# An antibody Fv against a BspA family leucine-rich repeat surface protein

The starting design was an antibody Fv modelled against the loops and a helical stretch of a BspA family leucine-rich repeat surface protein, possibly a single domain of it. All structures and binding effects described here were computed, not measured.

Target sequence: MKQIIVENKQHLLELLKDENLDLLSLDISKLDDLSEVFKGSKRKNFSGIGTWDTSNVKNMREMFAYAEHFNENIND

Starting design: VH: EVKLVESGEGLVKPGGSLKLSCAASGFTFSSYDMSWVRQTPEKRLDWVAYINPKGTKKYYADTVKGRFTISRDNARNTLYLQMSSLKSEDTAMYYCTRTDSSVNGGYLDVWGTGTTVTVSS VL: DIVMTQSQKFMSTSVGDRVSVTCKASQNVYKYLAWYQQKSGQSPKVVIYSASNRYSGVPDRFTGSGSGTDFTLTISNVQSEDLAEYFCHQLYITPYTFGGGTKLEIK

Computed backbone of the complex, before any changes:
Amino acid sequence: MKQIIVENKQHLLELLKDENLDLLSLDISKLDDLSEVFKGSKRKNFSGIGTWDTSNVKNMREMFAYAEHFNENIND
Amino acid sequence: EVKLVESGEGLVKPGGSLKLSCAASGFTFSSYDMSWVRQTPEKRLDWVAYINPKGTKKYYADTVKGRFTISRDNARNTLYLQMSSLKSEDTAMYYCTRTDSSVNGGYLDVWGTGTTVTVSS
Amino acid sequence: DIVMTQSQKFMSTSVGDRVSVTCKASQNVYKYLAWYQQKSGQSPKVVIYSASNRYSGVPDRFTGSGSGTDFTLTISNVQSEDLAEYFCHQLYITPYTFGGGTKLEIK
Repeated sequence: MKQIIVENKQHLLELLKDENLDLLSLDISKLDDLSEVFKGSKRKNFSGIGTWDTSNVKNMREMFAYAEHFNENIND
Repeated sequence: EVKLVESGEGLVKPGGSLKLSCAASGFTFSSYDMSWVRQTPEKRLDWVAYINPKGTKKYYADTVKGRFTISRDNARNTLYLQMSSLKSEDTAMYYCTRTDSSVNGGYLDVWGTGTTVTVSS
Repeated sequence: DIVMTQSQKFMSTSVGDRVSVTCKASQNVYKYLAWYQQKSGQSPKVVIYSASNRYSGVPDRFTGSGSGTDFTLTISNVQSEDLAEYFCHQLYITPYTFGGGTKLEIK
């Protein structure tokens, strides 16, 4: 199984500059802070985000603030 | 001094099993991603397996998936590789490696001394 | 899988020269590439990470450059102790594949 192991928040921010990157491929389970990671994002497709393992995440403040195309249901 | 020392070298027949260990010292082992990397007799480096600090995420090269299991014992500062259904192409020097995750993408900042696995009939 | 190709298996140089070791990825790995040096009888050691960052203690004659698919390790003012094999390694997506290696000989 091919995975992008995200090492830290800055790594995630760099990856997310590619608005076409498949979010399903991202293993964010090491991160404790997802605050503002999609703030102001122009990304049109957020599919796959509901599969993210957020069990270590302690901060999601403004994660989707001003993300004009976001309308996914987050199951996790 | 940060140090990784592998053990468990052996000569095994095809289809056999072997378990490798890696003793870590000089750093907080439980805080680091770890990997196994092997070097073939032709000197090619192959990444084999990865394990996260908690041991809850594991990834394998396709060539070993289903045959090898990476694990860790954080209380003993030890990384393991359980190998089964061994093939001649598994013959290599096996290195325990530490990932520096403080940068984007990571890199293998500490390599062990290596332990040899030979699979021969 | 991303194939990492080092097209030169052997390179020969002299002390004081400049050499460049190249590495090509079969698809975009952005800057998530490292270079390792391996001297005979030793384990590999990282020299460059994130394509262009020199690891602590590595002489400044070692420089990494490139991004995306084309990467170069340049050794200026080559010294006899630089005799080694050099490997590139992508850390973008699993499996984290290595290049085939380039053995640098000092004549």

Residues are numbered sequentially along each chain, not by an antibody scheme. Light-chain CDR-L3 lay along the target's first residues, M1 to I5, with heavy-chain Y50 and Y59 also resting against I5. Heavy-chain CDR-H1 and CDR-H2 faced a polar patch of target D27, S29, K30, D53 and N56. CDR-H3 ran past target E7 and N8 to the helix around H11, which it shared with light-chain CDR-L1.

## The target's loops and N-terminal stretch

The first candidate swapped heavy-chain K to L at position 54 and S to P at position 101. K54 had hydrogen-bonded to target N56, and S101 to target E7, K30 and, through the backbone, N8. The pair left the predicted hold on the target far looser than the starting design's. No reliable bound arrangement emerged, but neither new side chain can hydrogen-bond, a plausible handicap on this polar surface.

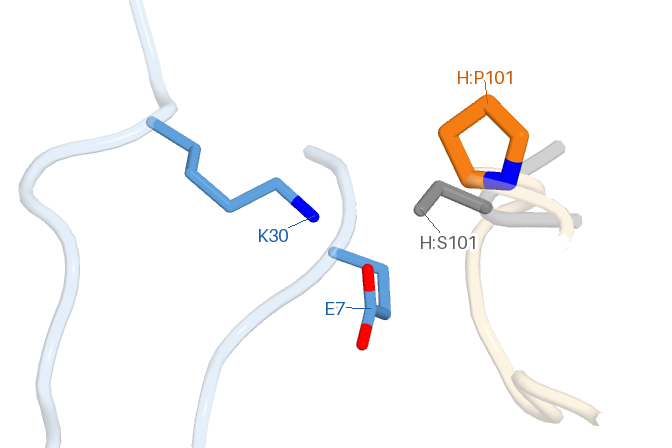
Heavy-chain S to P at position 101 is overlaid on the earlier pose near target E7 and K30, with the old side chain gray, the new one orange and target residues blue. These views use one predicted model apiece and draw its polar contacts as dashes; the text counts only contacts that most of the models share.

The next candidate changed heavy-chain K to N at position 54, K to R at position 57 and N to D at position 104. K54 had bonded to target N56, K57 had touched S29 and paired with D53, and N104 had met Q10 and H11. Relative to the working design, these swaps made the predicted interaction much weaker. The binder could not be placed with confidence, so contacts offered no explanation.

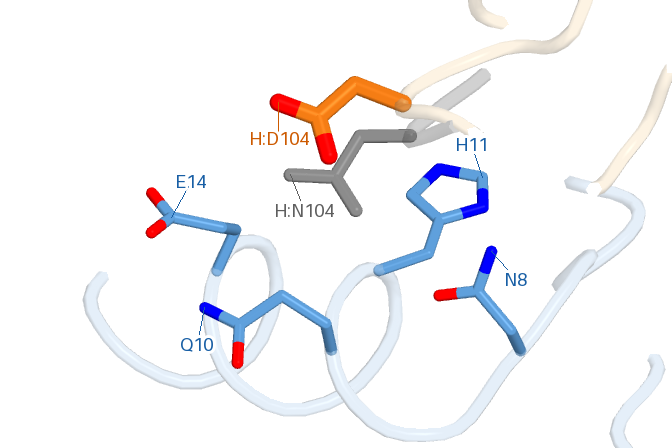
Heavy-chain N to D at position 104 is overlaid on the earlier pose beside target N8, Q10, H11 and E14.

Heavy-chain Y to E at position 59 came with light-chain Y to N at position 92 and T to W at position 94. Y59 had covered target Q3 and I5 and bonded to D27, Y92 had touched I4 and L15, and T94 had bonded to the backbone of M1 and Q3. With these swaps, affinity was expected to fall sharply. The pose was uncertain, though losing both rings probably left nonpolar target residues uncovered.

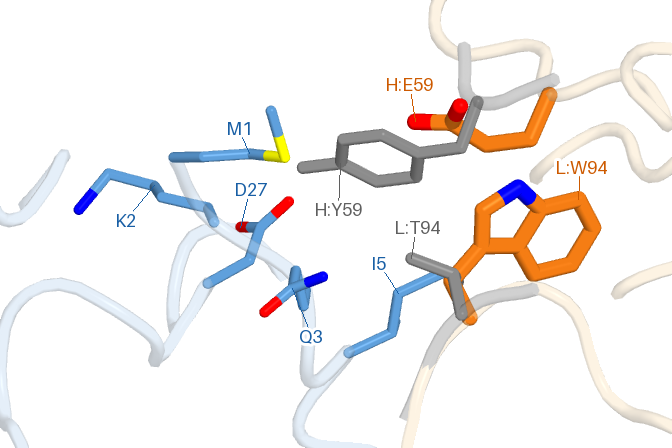
Light-chain T to W at position 94 and heavy-chain Y to E at position 59 appear with target M1, Q3, I5 and D27.

Another candidate swapped heavy-chain D to E at position 33 and Y to N at position 59. D33 had formed a salt bridge with target K30 close to E7, while Y59 had spanned Q3, I5 and D27. The model said the pair greatly weakened the interface. It gave no dependable structure, but asparagine may have been too short to replace the tyrosine.

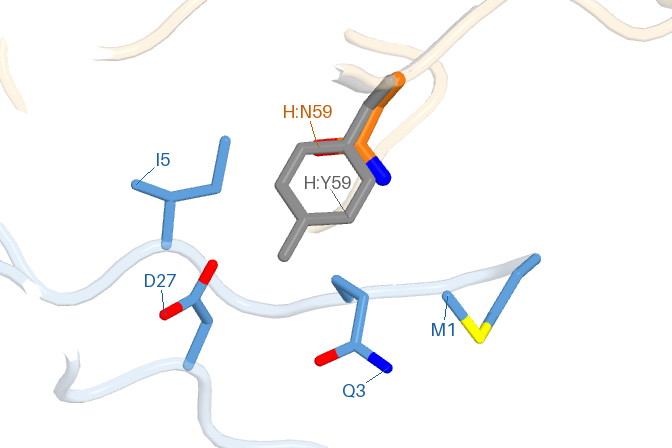
Heavy-chain Y to N at position 59 is overlaid on the earlier pose near target Q3, I5 and D27.

Heavy-chain Y to N at position 59 was then paired with light-chain T to E at position 94. Both old residues had contacted target Q3. The swaps left the computed hold far looser, with no trustworthy placement. Loss of Y59, shared with the preceding two candidates, was a likely contributor, although it was never tested alone.

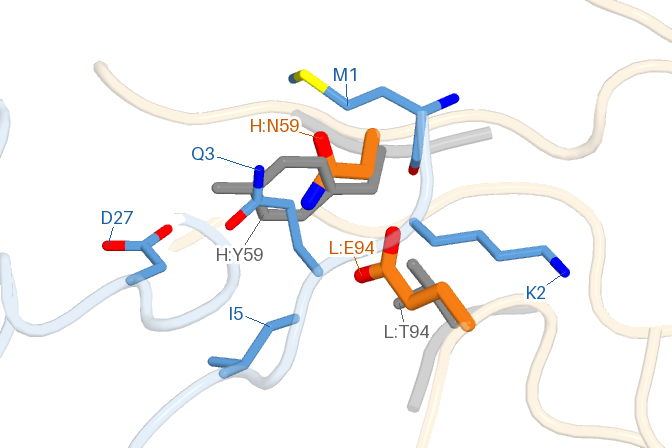
Light-chain T to E at position 94 and heavy-chain Y to N at position 59 are overlaid on the earlier pose by target M1, Q3, I5 and D27.

## The helix and the surface around target I5

The next candidate combined heavy-chain N to P at position 104 with light-chain T to V at position 94. N104 had lain against target Q10 and H11, bonding to the H11 backbone, and T94 had bonded to M1 and Q3. Relative to the working design, the pair made the predicted interaction stronger, and both swaps were carried forward.

P104 rested on target Q10, H11 and E14, while V94 kept the backbone bond to Q3 and reached I5. Target E14 also gained a salt bridge from light-chain K31 and a hydrogen bond from light-chain Y32. These additions apparently outweighed the lost hydrogen bonds, though neither swap could be credited separately.

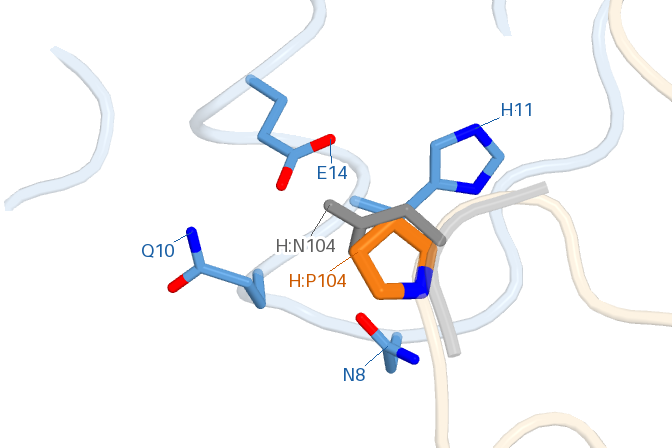
Heavy-chain N to P at position 104 appears with target N8, Q10, H11 and E14.

On this background, heavy-chain Y to V at position 50 joined light-chain Y to F at position 30 and Y to F at position 96. Y50 and Y96 had both leaned on target I5, whereas Y30 had only grazed D18. Affinity was predicted to drop steeply. No clear pose resulted, but shrinking Y50 to valine may have opened a gap beside I5.

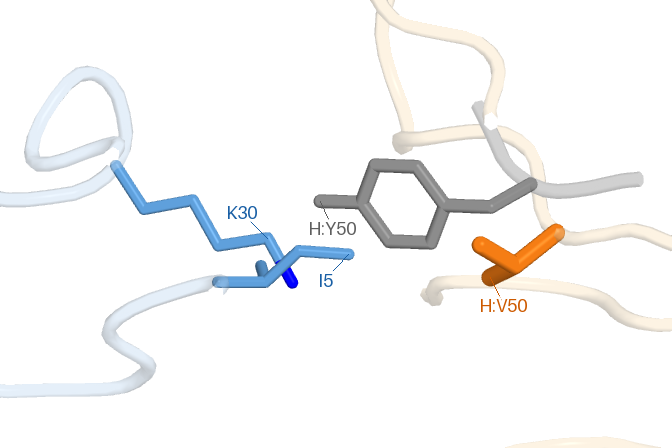
Heavy-chain Y to V at position 50 appears with target I5 and K30.

A CDR-H3 candidate swapped heavy-chain G to V at position 105 and G to A at position 106. G105 had made a backbone hydrogen bond with target H11, and G106 had just brushed E7. The model said these swaps weakened the interface severely. A106 settled against E7, but V105 made no lasting contact, and light-chain Y32 and Y92 let go of target E14 and L15, respectively. The loop may have needed glycine's small size or backbone freedom.

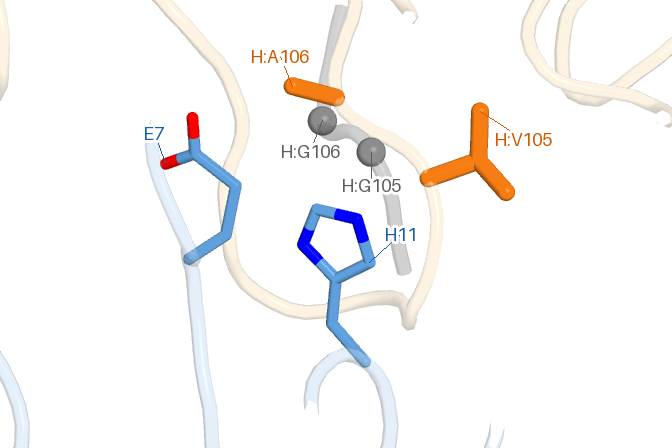
Heavy-chain G to V at position 105 and G to A at position 106 appear with target E7 and H11.

Light-chain Y to R at position 30 was tried with Y to L at position 96, replacing a marginal contact with target D18 and a ring against I5. The pair left the predicted hold about as it was, and neither swap was kept. R30 formed a salt bridge with D18, bonded to the E14 backbone and touched L15, while L96 lost I5. A gain at one site may have cancelled a loss at the other.

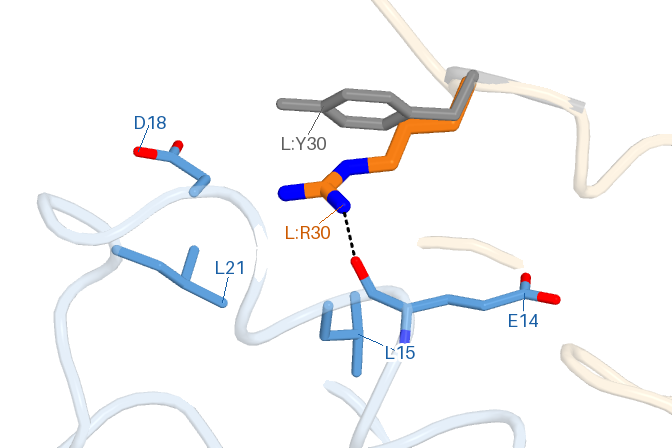
Light-chain Y to R at position 30 appears with target E14, L15, D18 and L21.

Next came heavy-chain S to N at position 101 and P to Q at position 104. S101 had linked target E7, N8 and K30, and P104 had sat on the helix. Compared with the working design, the computed interaction was much weaker. The bound geometry was unresolved, but the larger amides might have disturbed the fit of CDR-H3.

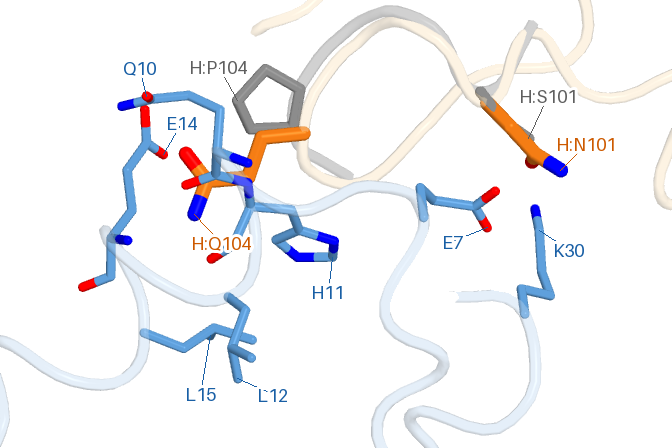
Heavy-chain S to N at position 101 and P to Q at position 104 are overlaid on the earlier pose near target E7, Q10, H11, E14 and K30.

Heavy-chain P to Y at position 104 accompanied light-chain Y to N at position 30 and Y to F at position 32. P104 had touched target Q10, H11 and E14, Y30 had skimmed D18, and Y32 had lain on H11 and bonded to E14. With these swaps, affinity was expected to fall. Y104 reached only Q10 and N30 scarcely met E14, while F32 touched H11, E14 and L15 but lacked the bonding hydroxyl. Light-chain K31 lost its bridge to E14 and heavy-chain G105 its bond to H11, suggesting a poorer seat on the helix.

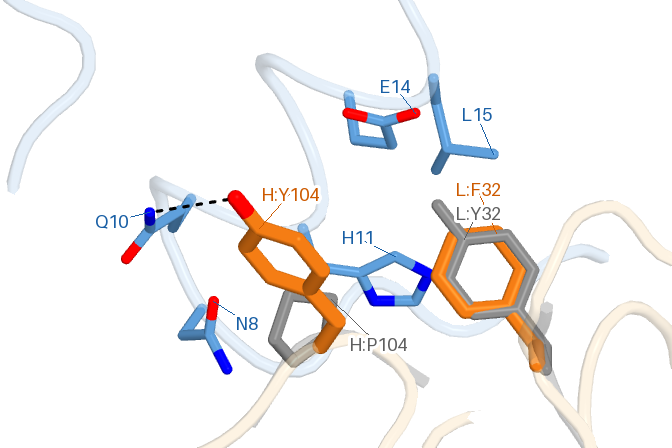
Heavy-chain P to Y at position 104 and light-chain Y to F at position 32 appear with target Q10, H11, E14 and L15.

Another candidate carried heavy-chain P to D at position 104 and G to E at position 106, plus light-chain Y to R at position 32. P104 and Y32 had shared target H11 and E14, and G106 had sat at the edge of E7. The model said the combination weakened the interface. R32 formed a salt bridge with E14, but D104 had no stable partner and E106 pressed its negative charge against E7. That repulsion may explain why CDR-H3 lost hydrogen bonds to target N8 and K30.

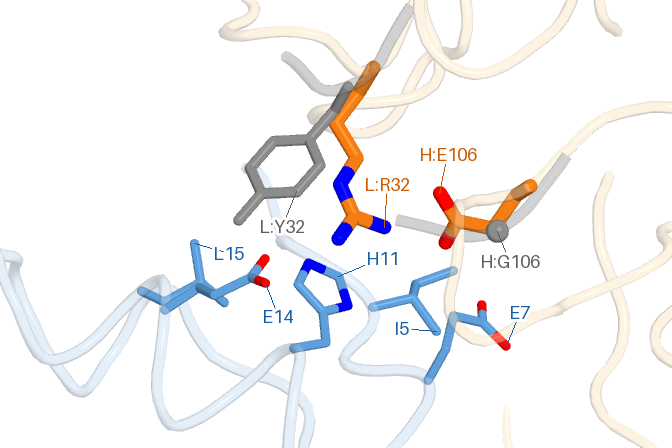
Light-chain Y to R at position 32 and heavy-chain G to E at position 106 appear with target E7, H11 and E14.

## Around target E7, D27 and K30

The following candidate swapped heavy-chain D to S at position 33 and K to R at position 57. D33 had paired with target K30 near the like-charged E7, and K57 had rested on S29 and D53. The swaps left the predicted hold tighter, and both entered the working design. S33 hydrogen-bonded to K30, and R57 lay against D27 and S29. Serine plausibly relieved repulsion from E7 while still engaging K30, although arginine beside the acidic D27 could also have helped.

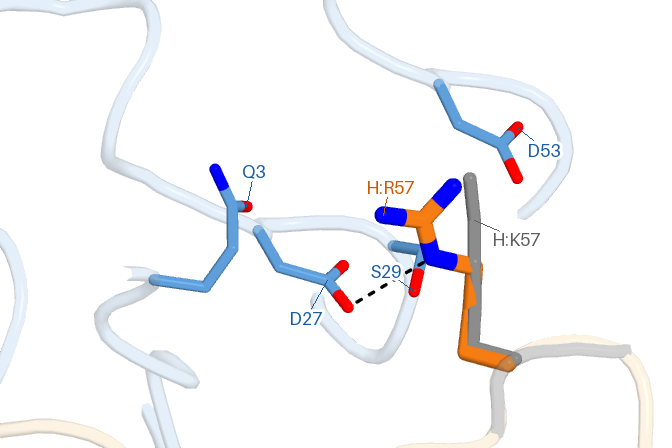
Heavy-chain K to R at position 57 appears with target Q3, D27, S29 and D53.

Heavy-chain P to N at position 104 then came with light-chain L to I at position 91. P104 had covered target Q10, H11 and E14, whereas L91 had no regular target contact. Relative to the working design, the pair made the predicted interaction far weaker, and no convincing pose remained. Since the starting design had accommodated N104, an indirect effect of I91 may have added to the loss of proline.

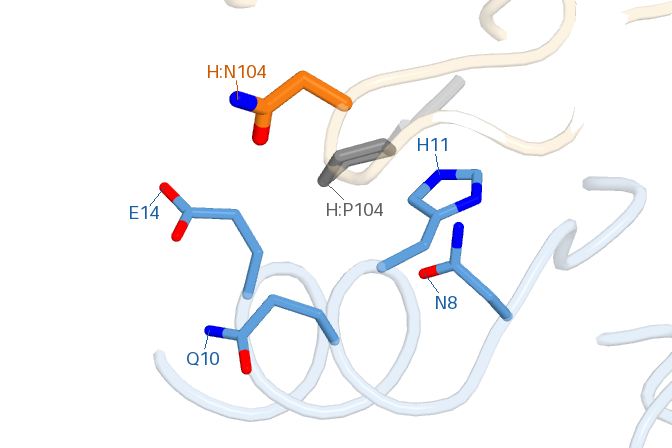
Heavy-chain P to N at position 104 appears with target N8, Q10, H11 and E14.

Heavy-chain R to Y at position 57 and Y to F at position 59 were combined with light-chain V to P at position 94. R57 had met target D27 and S29, Y59 had engaged Q3, I5 and D27, and V94 had touched I5 and bonded to the Q3 backbone. Affinity was expected to fall a long way. Y57 and P94 touched I5, but F59 lost steady contact. Phenylalanine lacks the hydroxyl and proline the backbone NH, which probably cost the bonds to D27 and Q3.

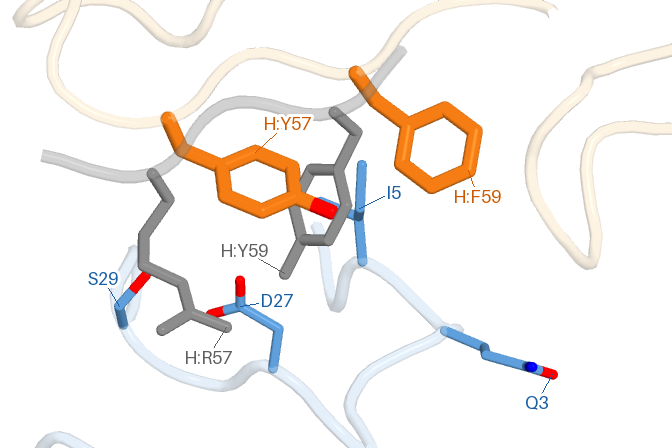
Heavy-chain R to Y at position 57 and Y to F at position 59 appear with target Q3, I5, D27 and S29.

A further candidate changed heavy-chain P to L at position 53 and G to R at position 105. P53 had leaned on target K30, and G105 had bonded to H11. The model said the swaps greatly weakened the interface. With the pose in doubt, crowding at position 105 was only an inference, though it agreed with the earlier valine result.

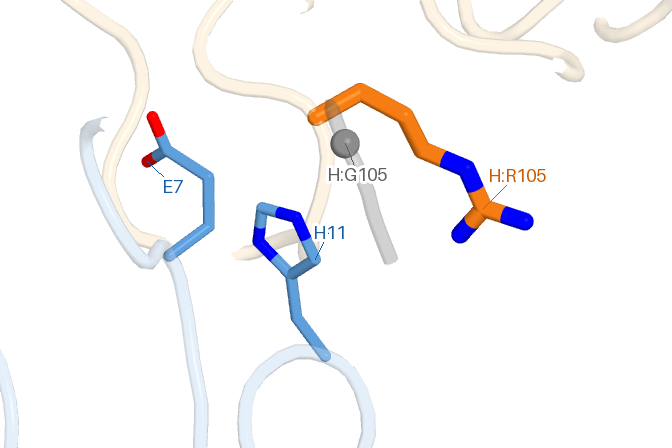
Heavy-chain G to R at position 105 appears with target E7 and H11.

Heavy-chain D to G at position 109 was tried with light-chain N to T at position 53 and Y to K at position 96. Only Y96 had consistently touched the target, at I5. The swaps left the predicted hold tighter, and all were kept. K96 still lay against I5 and added a salt bridge to E7, while heavy-chain N52 gained a bond to target S29 and light-chain V94 closed against Q3. Lysine's hydrocarbon stem and charged tip seemed to suit this mixed site. G109 and T53 made no steady contact, though indirect contributions remained possible.

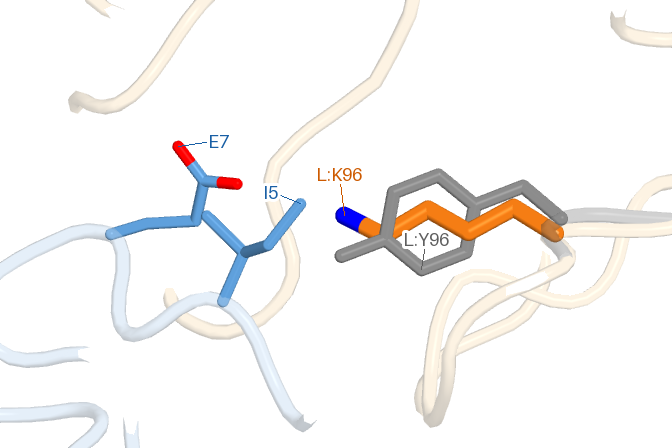
Light-chain Y to K at position 96 appears with target I5 and E7.

## The whole interface

That working design was the best overall, with predicted binding far better than at the start. It carried heavy-chain S33, R57, P104 and G109 and light-chain T53, V94 and K96.

Final design: VH: EVKLVESGEGLVKPGGSLKLSCAASGFTFSSYSMSWVRQTPEKRLDWVAYINPKGTRKYYADTVKGRFTISRDNARNTLYLQMSSLKSEDTAMYYCTRTDSSVPGGYLGVWGTGTTVTVSS VL: DIVMTQSQKFMSTSVGDRVSVTCKASQNVYKYLAWYQQKSGQSPKVVIYSASTRYSGVPDRFTGSGSGTDFTLTISNVQSEDLAEYFCHQLYIVPKTFGGGTKLEIK

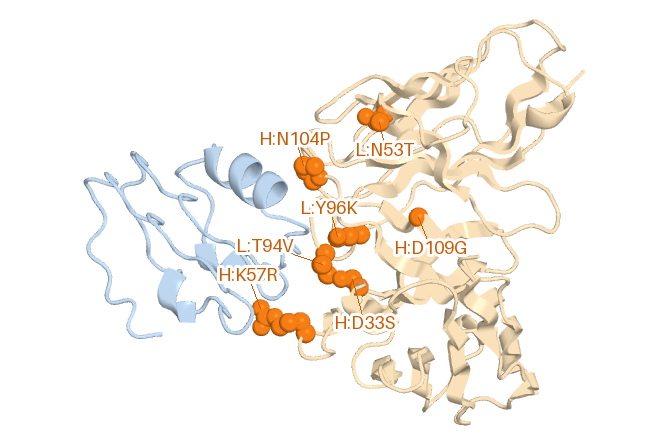
The final complex shows the target in pale blue and the binder in pale orange, with side chains that differ from the start as orange spheres.

Because swaps always came in groups, preferences at single positions remained inferences. Along the target's N-terminal stretch, the predictions favored nonpolar cover for I4 and I5 from heavy-chain Y50 and Y59 and light-chain Y92, I93 and V94, with the backbone bond to Q3 preserved. Target acids were best met by positive side chains: light-chain K96 for E7, light-chain K31 for E14 and heavy-chain R57 for D27. Small hydroxyl residues at heavy-chain positions 33 and 101 suited target K30, and the helix favored compact heavy-chain P104 and G105 beside the ring and hydroxyl of light-chain Y32.

The predictions argued against replacing heavy-chain Y59, S101 or P104, adding bulk at heavy-chain position 105, putting proline at light-chain position 94, or bringing negative charge close to target E7.